# Fitting a minibinder to a Spirosoma protein

A small helical binder must pay for every polar group it strips of water, and it recovers much of that cost by burying nonpolar surface in a close fit. The problem here was to strike that balance with a 77-residue minibinder against a putative restriction endonuclease domain-containing protein from Spirosoma.

Target sequence: MEAVAVAEQAVEEVVRSQYELERGKPVPSKNHSRLQQRIGVELAIHYGDQYDTYSELSLEAPNPSMVPDLCLFPVEPSNWREDEVRVSAVPLTVIEIVSPSQTDTELTEKSKAYFAAGVKSYWLVQPVLRTVFVLLPNGDELVFHNDMLTDPTNGVSIDLKKVFR

Starting binder: QKKIKKSLAEVFMEQVDILKEYVEVNSEDIQDLYDLLRRIRRKSKKSGVSSEEYKKYVRKFRKLIFRIARENEDKDQ

The two are predicted to dock like this:
């Protein structure tokens, strides 16, 4: 019995470690994917003239392995002839949808790294609680549930009732 | 112009109600959440919650929630 449990744990650690090393985050679940899509749609529909929203964009800063679920940049003209696999520019806002396997310490350390690189706000979307925590570089933290989320750094407002429906 | 429409206690109470509906939470974790809520409500009534206190309460709540979510994942191991 103990040998079986150890073997199962070891297999799971290997699989998650490979994905996590490559992308710096856990494998997305159905609800993770749902929220990523719905948040991205709200941003694109209501703020697409001000911001470009990216899904799964690889960033060079703060770390090469960082691939946030969503991030926000100032809108700019597209360049379809030249592509960037890893972007050196720093986003205004990073949005991450939390997996139950992630600890508060892991996410707090990620937020500090993003803030040191120049990110202005960092969203932690907690699916289980239908809640978003907005962390700011000055140490302020905001919490939003079943209401309009408003990010003071970029002026974005999202109706969380639509997102978590 | 504050960016928060609901009181912190109202937001956290809604979270506790959600947790009780569809996540198995042991009685100690639920008690810790209610204890935190009671502290927030008392402070809000007496003197209001300062910016520094607000940050502390959000962090404490977030830590409890992450612990509860992790405990529910680990029960399958």
């Amino acid at each position: 019995m103990e040998a079986v449990a150890v073997a199962e744990q070891a297999v799971e650690e290997v699989v998650r470690s490979q994905y996590e090393l490559e992308r710096g985050k856990p494998v997305p679940s159905k609800n993770h994917s749902r929220l990523q899509q719905r948040i991205g749609v709200e941003l694109a529909i209501h703020y697409g003239d001000q911001y470009d929203t990216y899904s799964e964009l690889s960033l060079e800063a703060p770390n090469p392995s960082m691939v946030p679920d969503l991030c926000l940049f100032p809108v700019e003209p597209s360049n379809w002839r030249e592509d960037e696999v890893r972007v050196s520019a720093v986003p205004l806002t990073v949005i991450e949808i939390v997996s139950p396997s992630q600890t508060d310490t892991e996410l707090t350390e990620k937020s500090k790294a993003y803030f040191a690189a120049g990110v202005k706000s960092y969203w932690l979307v907690q699916p289980v609680l239908r809640t978003v925590f907005v962390l700011l570089p000055n140490g302020d933290e905001l919490v939003f549930h079943n209401d309009m989320l408003t990010d003071p750094t970029n002026g974005v407002s999202i109706d969380l009732k639509k997102v978590f429906r | 112009q504050k960016k928060i429409k609901k009181s912190l206690a109202e937001v956290f109470m809604e979270q506790v109600d959600i947790l009780k509906e569809y996540v198995e939470v042991n009685s100690e974790d639920i008690q810790d959440l209610y204890d935190l809520l009671r502290r927030i409500r008392r402070k809000s009534k007496k003197s209001g919650v300062s910016s520094e206190e607000y940050k502390k309460y959000v962090r404490k709540f977030r830590k409890l929630i992450f612990r509860i979510a992790r405990e529910n994942e680990d029960k399958d191991q």

All structures and binding outcomes below came from computation rather than experiment. Each step modified the parent sequence, meaning the best design so far, and was compared with it.

## Step 1: L19W+Y22I+F66Y

The starting binder had no reliable pose, so L19 and Y22 in helix 1 and F66 in helix 3 had no assignable partners. The variant was predicted to bind more weakly and was dropped. It too lacked a dependable pose, leaving no structural explanation.

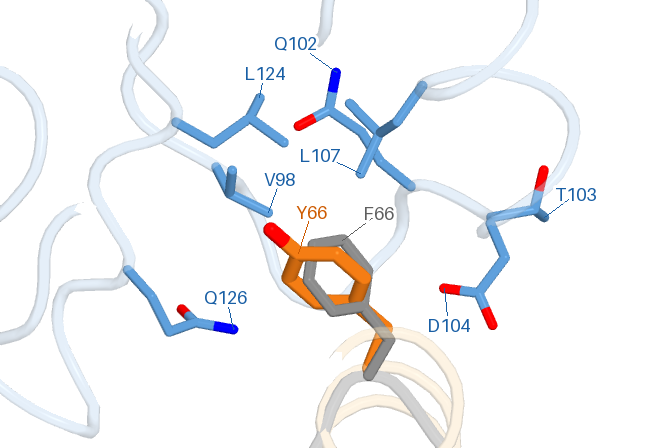
F66Y near target V98, L107 and Q126, with the old side chain gray, the new one orange and target residues blue. Each close-up shows one of several predicted models, with close polar atoms joined by dashes; a bond that most other predictions lack is treated as absent in the text.

## Step 2: K2N+I18L+E73W

Binder K2 (loop), I18 (helix 1) and E73 (helix 3) likewise had no defined contacts. Together, the substitutions appeared to favor binding in the model, and the variant became the parent sequence. A pose emerged, with L18 against target L129, R130 and H145, W73 against target P100, and N2 unengaged. Aromatic rings stack well on proline, which may have helped anchor helix 3.

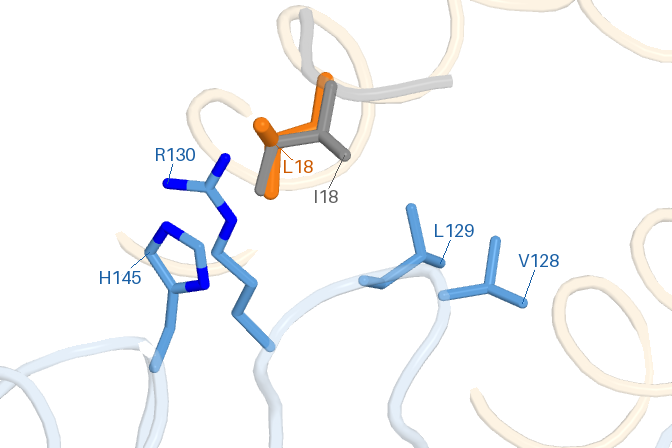
I18L beside target V128, L129, R130 and H145.

## Step 3: K6P+Q15A+L18N

Loop residue K6 formed a salt bridge with target D147. In helix 1, Q15 hydrogen-bonded to target T131 and H145, and L18 touched target L129, R130 and H145. Predicted binding was about equal, and the parent sequence stayed. P6 lost the bridge, A15 grazed target L129, and N18 kept only target H145. These losses did not explain the tie.

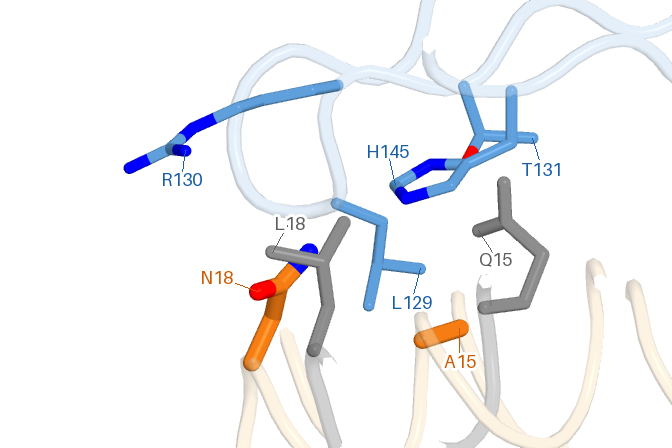
Q15A and L18N near target L129, R130, T131 and H145.

## Step 4: Q15R+I65S+F66D

Q15 bonded to target T131 and H145, while in helix 3, I65 touched target L129 and F66 met target V98, T103, D104 and L107. Weaker binding was predicted, and the variant was discarded. No reliable pose remained. Stripping nonpolar bulk from helix 3 and placing an acid near target D104 were plausible causes.

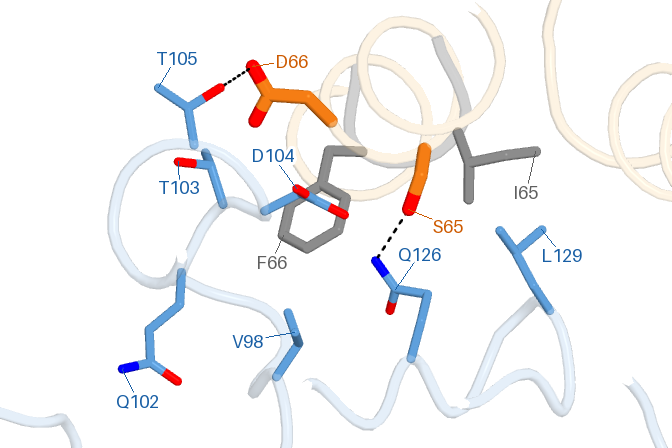
F66D and I65S near target V98, D104 and L129.

## Step 5: A69I

A69, in helix 3, only brushed target Q126 and V128. On its own, this substitution strongly favored predicted binding and was carried forward. I69 packed against target Q126, V128 and L129, probably filling space that a methyl group had left empty. Binder F66 also gained target Q126, although L18 and L19 lost some packing.

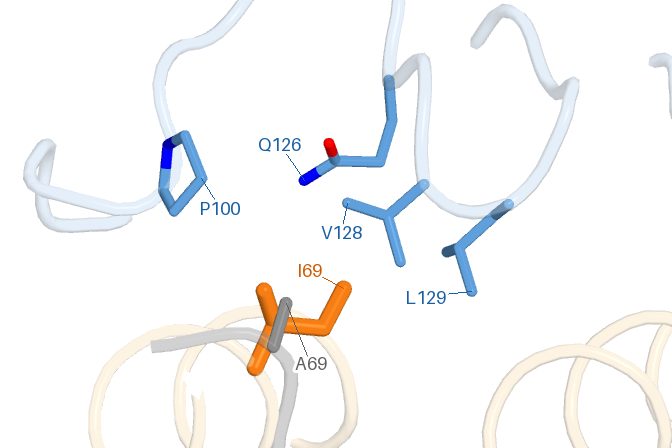
A69I beside target P100, Q126, V128 and L129.

## Step 6: Q15N+L19I+R59L

Q15 lay against target L129, T131 and H145, and L19 skimmed target V128 and L129. R59, in helix 3, hydrogen-bonded to the backbone of target G139. The variant was expected to bind far less strongly and was dropped. Its pose became uncertain. Leucine could not replace the arginine's hydrogen bond, but the responsible substitution was not isolated.

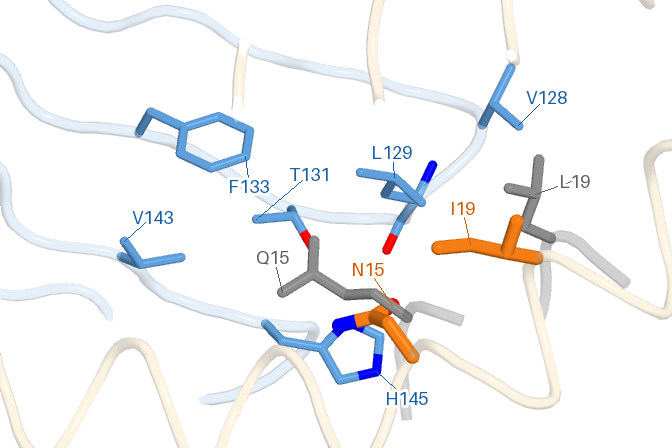
Q15N and L19I near target V128, L129, T131 and H145.

## Step 7: L19F

L19 made only glancing contact with target V128 and L129. The variant was predicted to bind more weakly, so leucine stayed. F19 packed on target V128, and binder R59 gained a salt bridge with target E141. These added contacts did not account for the decline.

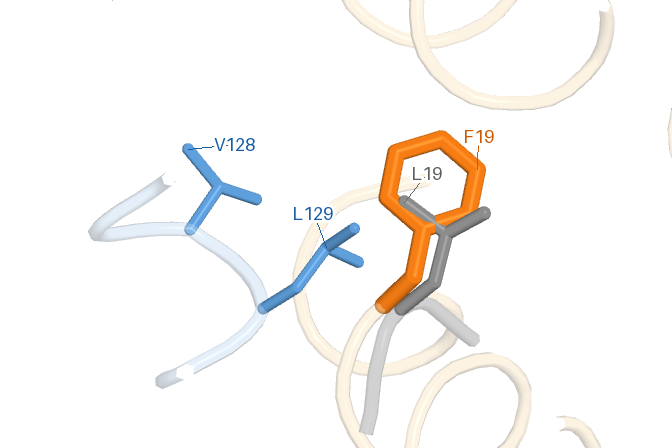
L19F beside target V128 and L129.

## Step 8: Q15L+V49T+R70H

Q15 touched target L129 and H145 and hydrogen-bonded to target T131, while loop residue V49 had no steady partner. R70, in helix 3, bonded to the backbone of target S101 and touched target T103. As a set, the substitutions favored computed binding and entered the parent sequence.

L15 gave up the hydrogen bond but extended its packing to target F133, and T49 grazed target D140. H70 lay along target S101, Q102 and T103, bonding to the backbone of target P100 and Q102. Either nonpolar burial at 15 or a closer loop fit at 70 could explain the gain.

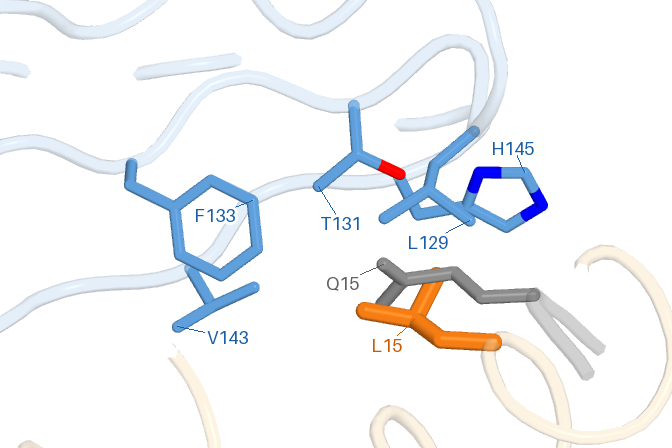
Q15L beside target L129, T131, F133 and H145.

## Step 9: L15V+L18V+F66L

L15 covered target L129, T131, F133 and H145, and L18 touched target L129. F66 sat among target L107, L124, Q126 and F133. The variant bound less strongly in the prediction and was set aside. V18 kept its partner, but V15 lost target F133, and L66 reached only target D104 and Q126. The smaller side chains probably underfilled the hydrophobic surface.

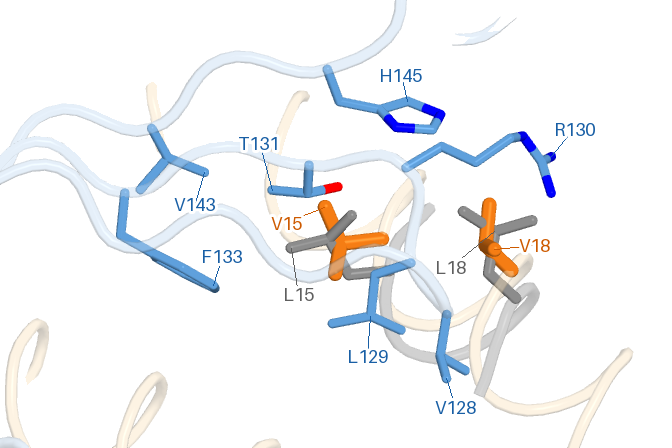
L15V and L18V near target L129, T131, F133 and H145.

## Step 10: E14F+Y22W+K63R

In helix 1, E14 skimmed target H145 and Y22 hydrogen-bonded to target R130. K63, in helix 3, touched target T108. Predicted binding was roughly unchanged, and the parent sequence was retained. F14 packed on target H145, and R63 formed a salt bridge with target D104 and a hydrogen bond with target T108. W22 lost the hydrogen bond and binder L15 lost target H145, perhaps offsetting those gains.

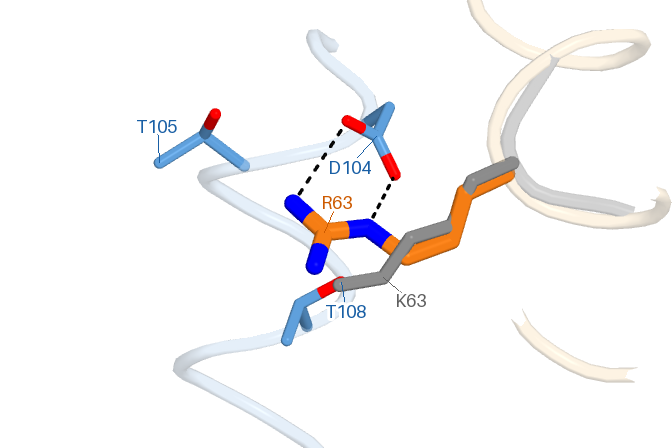
K63R beside target D104, T105 and T108.

## Step 11: Q1I+L15K+F66A

Terminal Q1 had no steady partner, whereas L15 and F66 flanked target F133, also touching target L129 and L107, respectively. The combination disfavored modelled binding and was dropped. The pose shifted, and neither I1 nor A66 held a contact. K15 hydrogen-bonded to target T131 and the L129 backbone, which apparently could not repay the lost nonpolar packing.

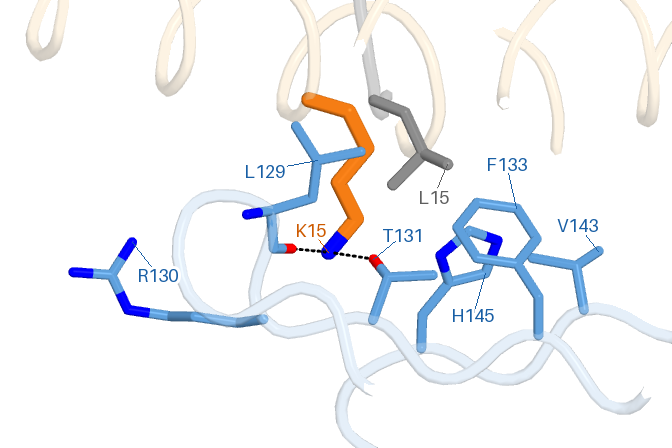
L15K near target L129, T131, F133 and H145.

## Step 12: L8K+R62Y+I65P

L8, in helix 1, touched target V143, and I65 touched target L129. R62, in helix 3, lay across target L124, F133 and L135 and formed a salt bridge with target E141. Far weaker binding was predicted, and the variant was discarded. It had no trustworthy pose. Tyrosine could not supply the charge, and proline may have disrupted helix 3.

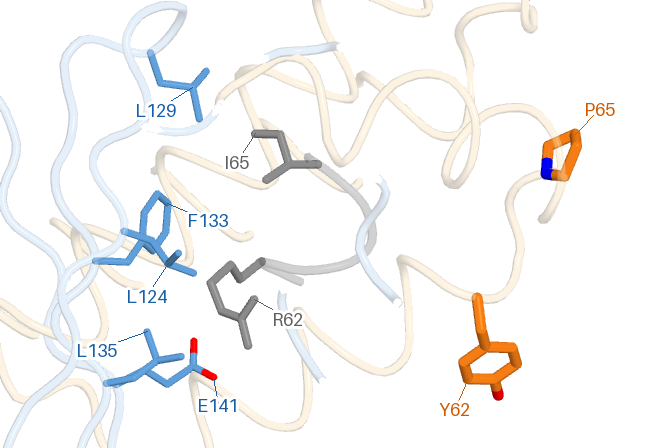
R62Y and I65P, laid onto the earlier design's pose, near target L124, L129, F133 and E141.

## Step 13: S7P+Y22Q+K63I

Loop residue S7 had no steady partner, Y22 bonded to target R130, and K63 touched target T108. This variant was predicted to bind more strongly and became the parent sequence. Q22 now packed on target V128 and I63 on target D104, while P7 stayed unengaged. The contacts offered no clear reason, though proline might have steadied the start of helix 1.

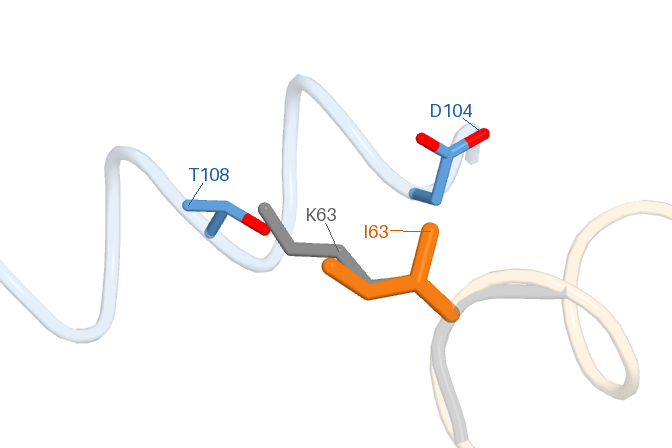
K63I beside target D104 and T108.

## Step 14: L15Q+H70R+W73Y

L15 touched target L129, T131 and H145. H70 followed the target loop from P100 to T103, and W73 spanned target P100 and V128. Jointly, the substitutions disfavored predicted binding and were not kept. Q15 regained its bond to target T131, but R70 made no backbone hydrogen bond and Y73 lost target V128. A looser hold around the loop may have contributed.

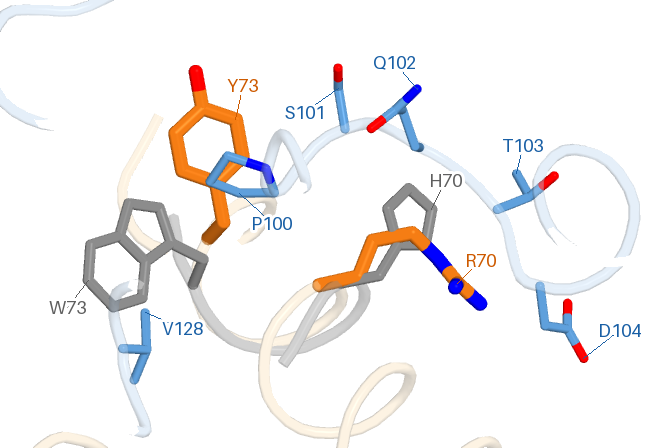
H70R and W73Y near target P100, S101, Q102, T103 and V128.

## Step 15: L15Y

L15 again rested on target L129, T131 and H145. The variant was computed to bind far less strongly, so leucine remained. Y15 hydrogen-bonded to target T131, but binder L8 and F12 lost target V143, and binder K55 lost its bond to the target N138 backbone. The large ring probably displaced helix 1.

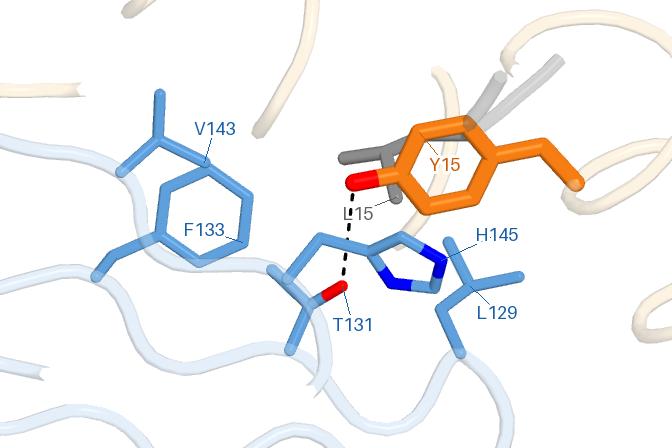
L15Y near target L129, T131, V143 and H145.

## Step 16: L8I+L19V+I69T

L8 touched target V143, L19 grazed target L129, and I69 contacted target Q126, V128 and L129. Predicted binding weakened, and the variant was dropped. I8 and V19 kept their partners, but T69 lost target Q126, and binder F66 lost target L107. Consistent with step 5, a smaller residue probably filled position 69 less well.

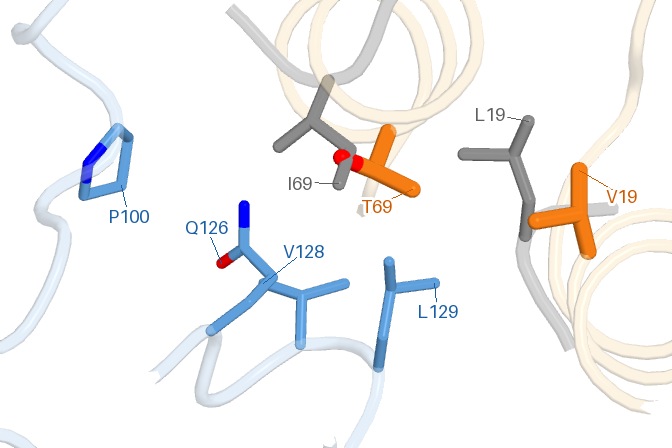
I69T and L19V near target Q126, V128 and L129.

## Step 17: K5L+R62V+I65V

Loop residue K5 was unengaged, R62 bridged to target E141 across target L124, F133 and L135, and I65 touched target L129. The set strongly disfavored modelled binding and was discarded. L5 found no partner, and V65 scarcely reached target L129. V62 lost the salt bridge along with target L124 and L135, suggesting that arginine's length and charge both mattered.

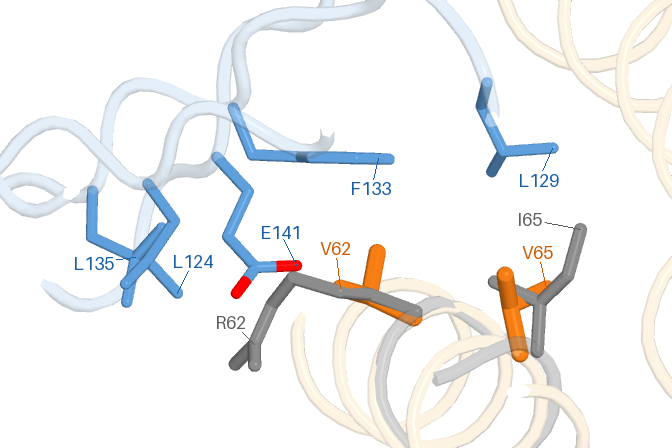
R62V and I65V near target L124, L129, F133, L135 and E141.

## The final design

The best design came from step 13 and carried the substitutions of steps 2, 5, 8 and 13. It had a confidently modelled interface and far stronger predicted binding than the start.

Final binder: QNKIKKPLAEVFMELVDLLKEQVEVNSEDIQDLYDLLRRIRRKSKKSGTSSEEYKKYVRKFRILIFRIIHENWDKDQ

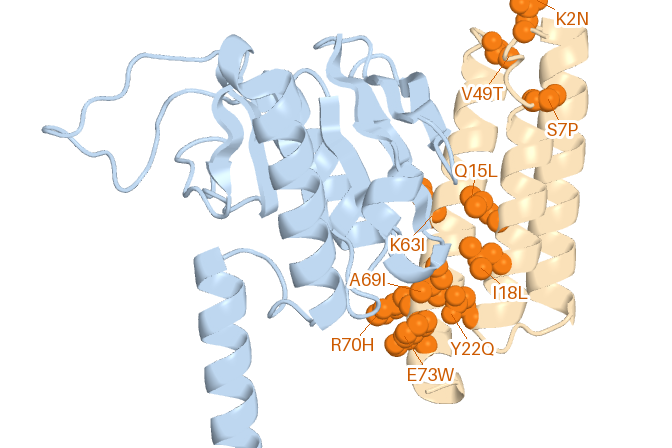
The final complex, with the target pale blue, the binder pale orange and side chains that differ from the start as orange spheres.

## What this target wants

The predictions favored a nonpolar core on binder helix 3: I69 against target Q126, V128 and L129, I65 against target L129, and F66 among target V98, L107, L124 and F133. On helix 1, they favored medium-sized L15 over target L129, T131 and H145, with L8 and F12 covering target V143. Positions 69 and 15 had the clearest evidence, from single substitutions.

Around that core, the favored design used long, positive R62 to reach target E141, while K55 and R67 paired with target D140 and D104. H70 bonded to the backbone of the target's P100 loop, with aromatic W73 resting on the proline.

The predictions argued against tyrosine at binder position 15 and phenylalanine at 19. On evidence from combined substitutions, they also disfavored shrinking 62, 65, 66 or 69, putting charge at 15 or 66, and placing proline within helix 3.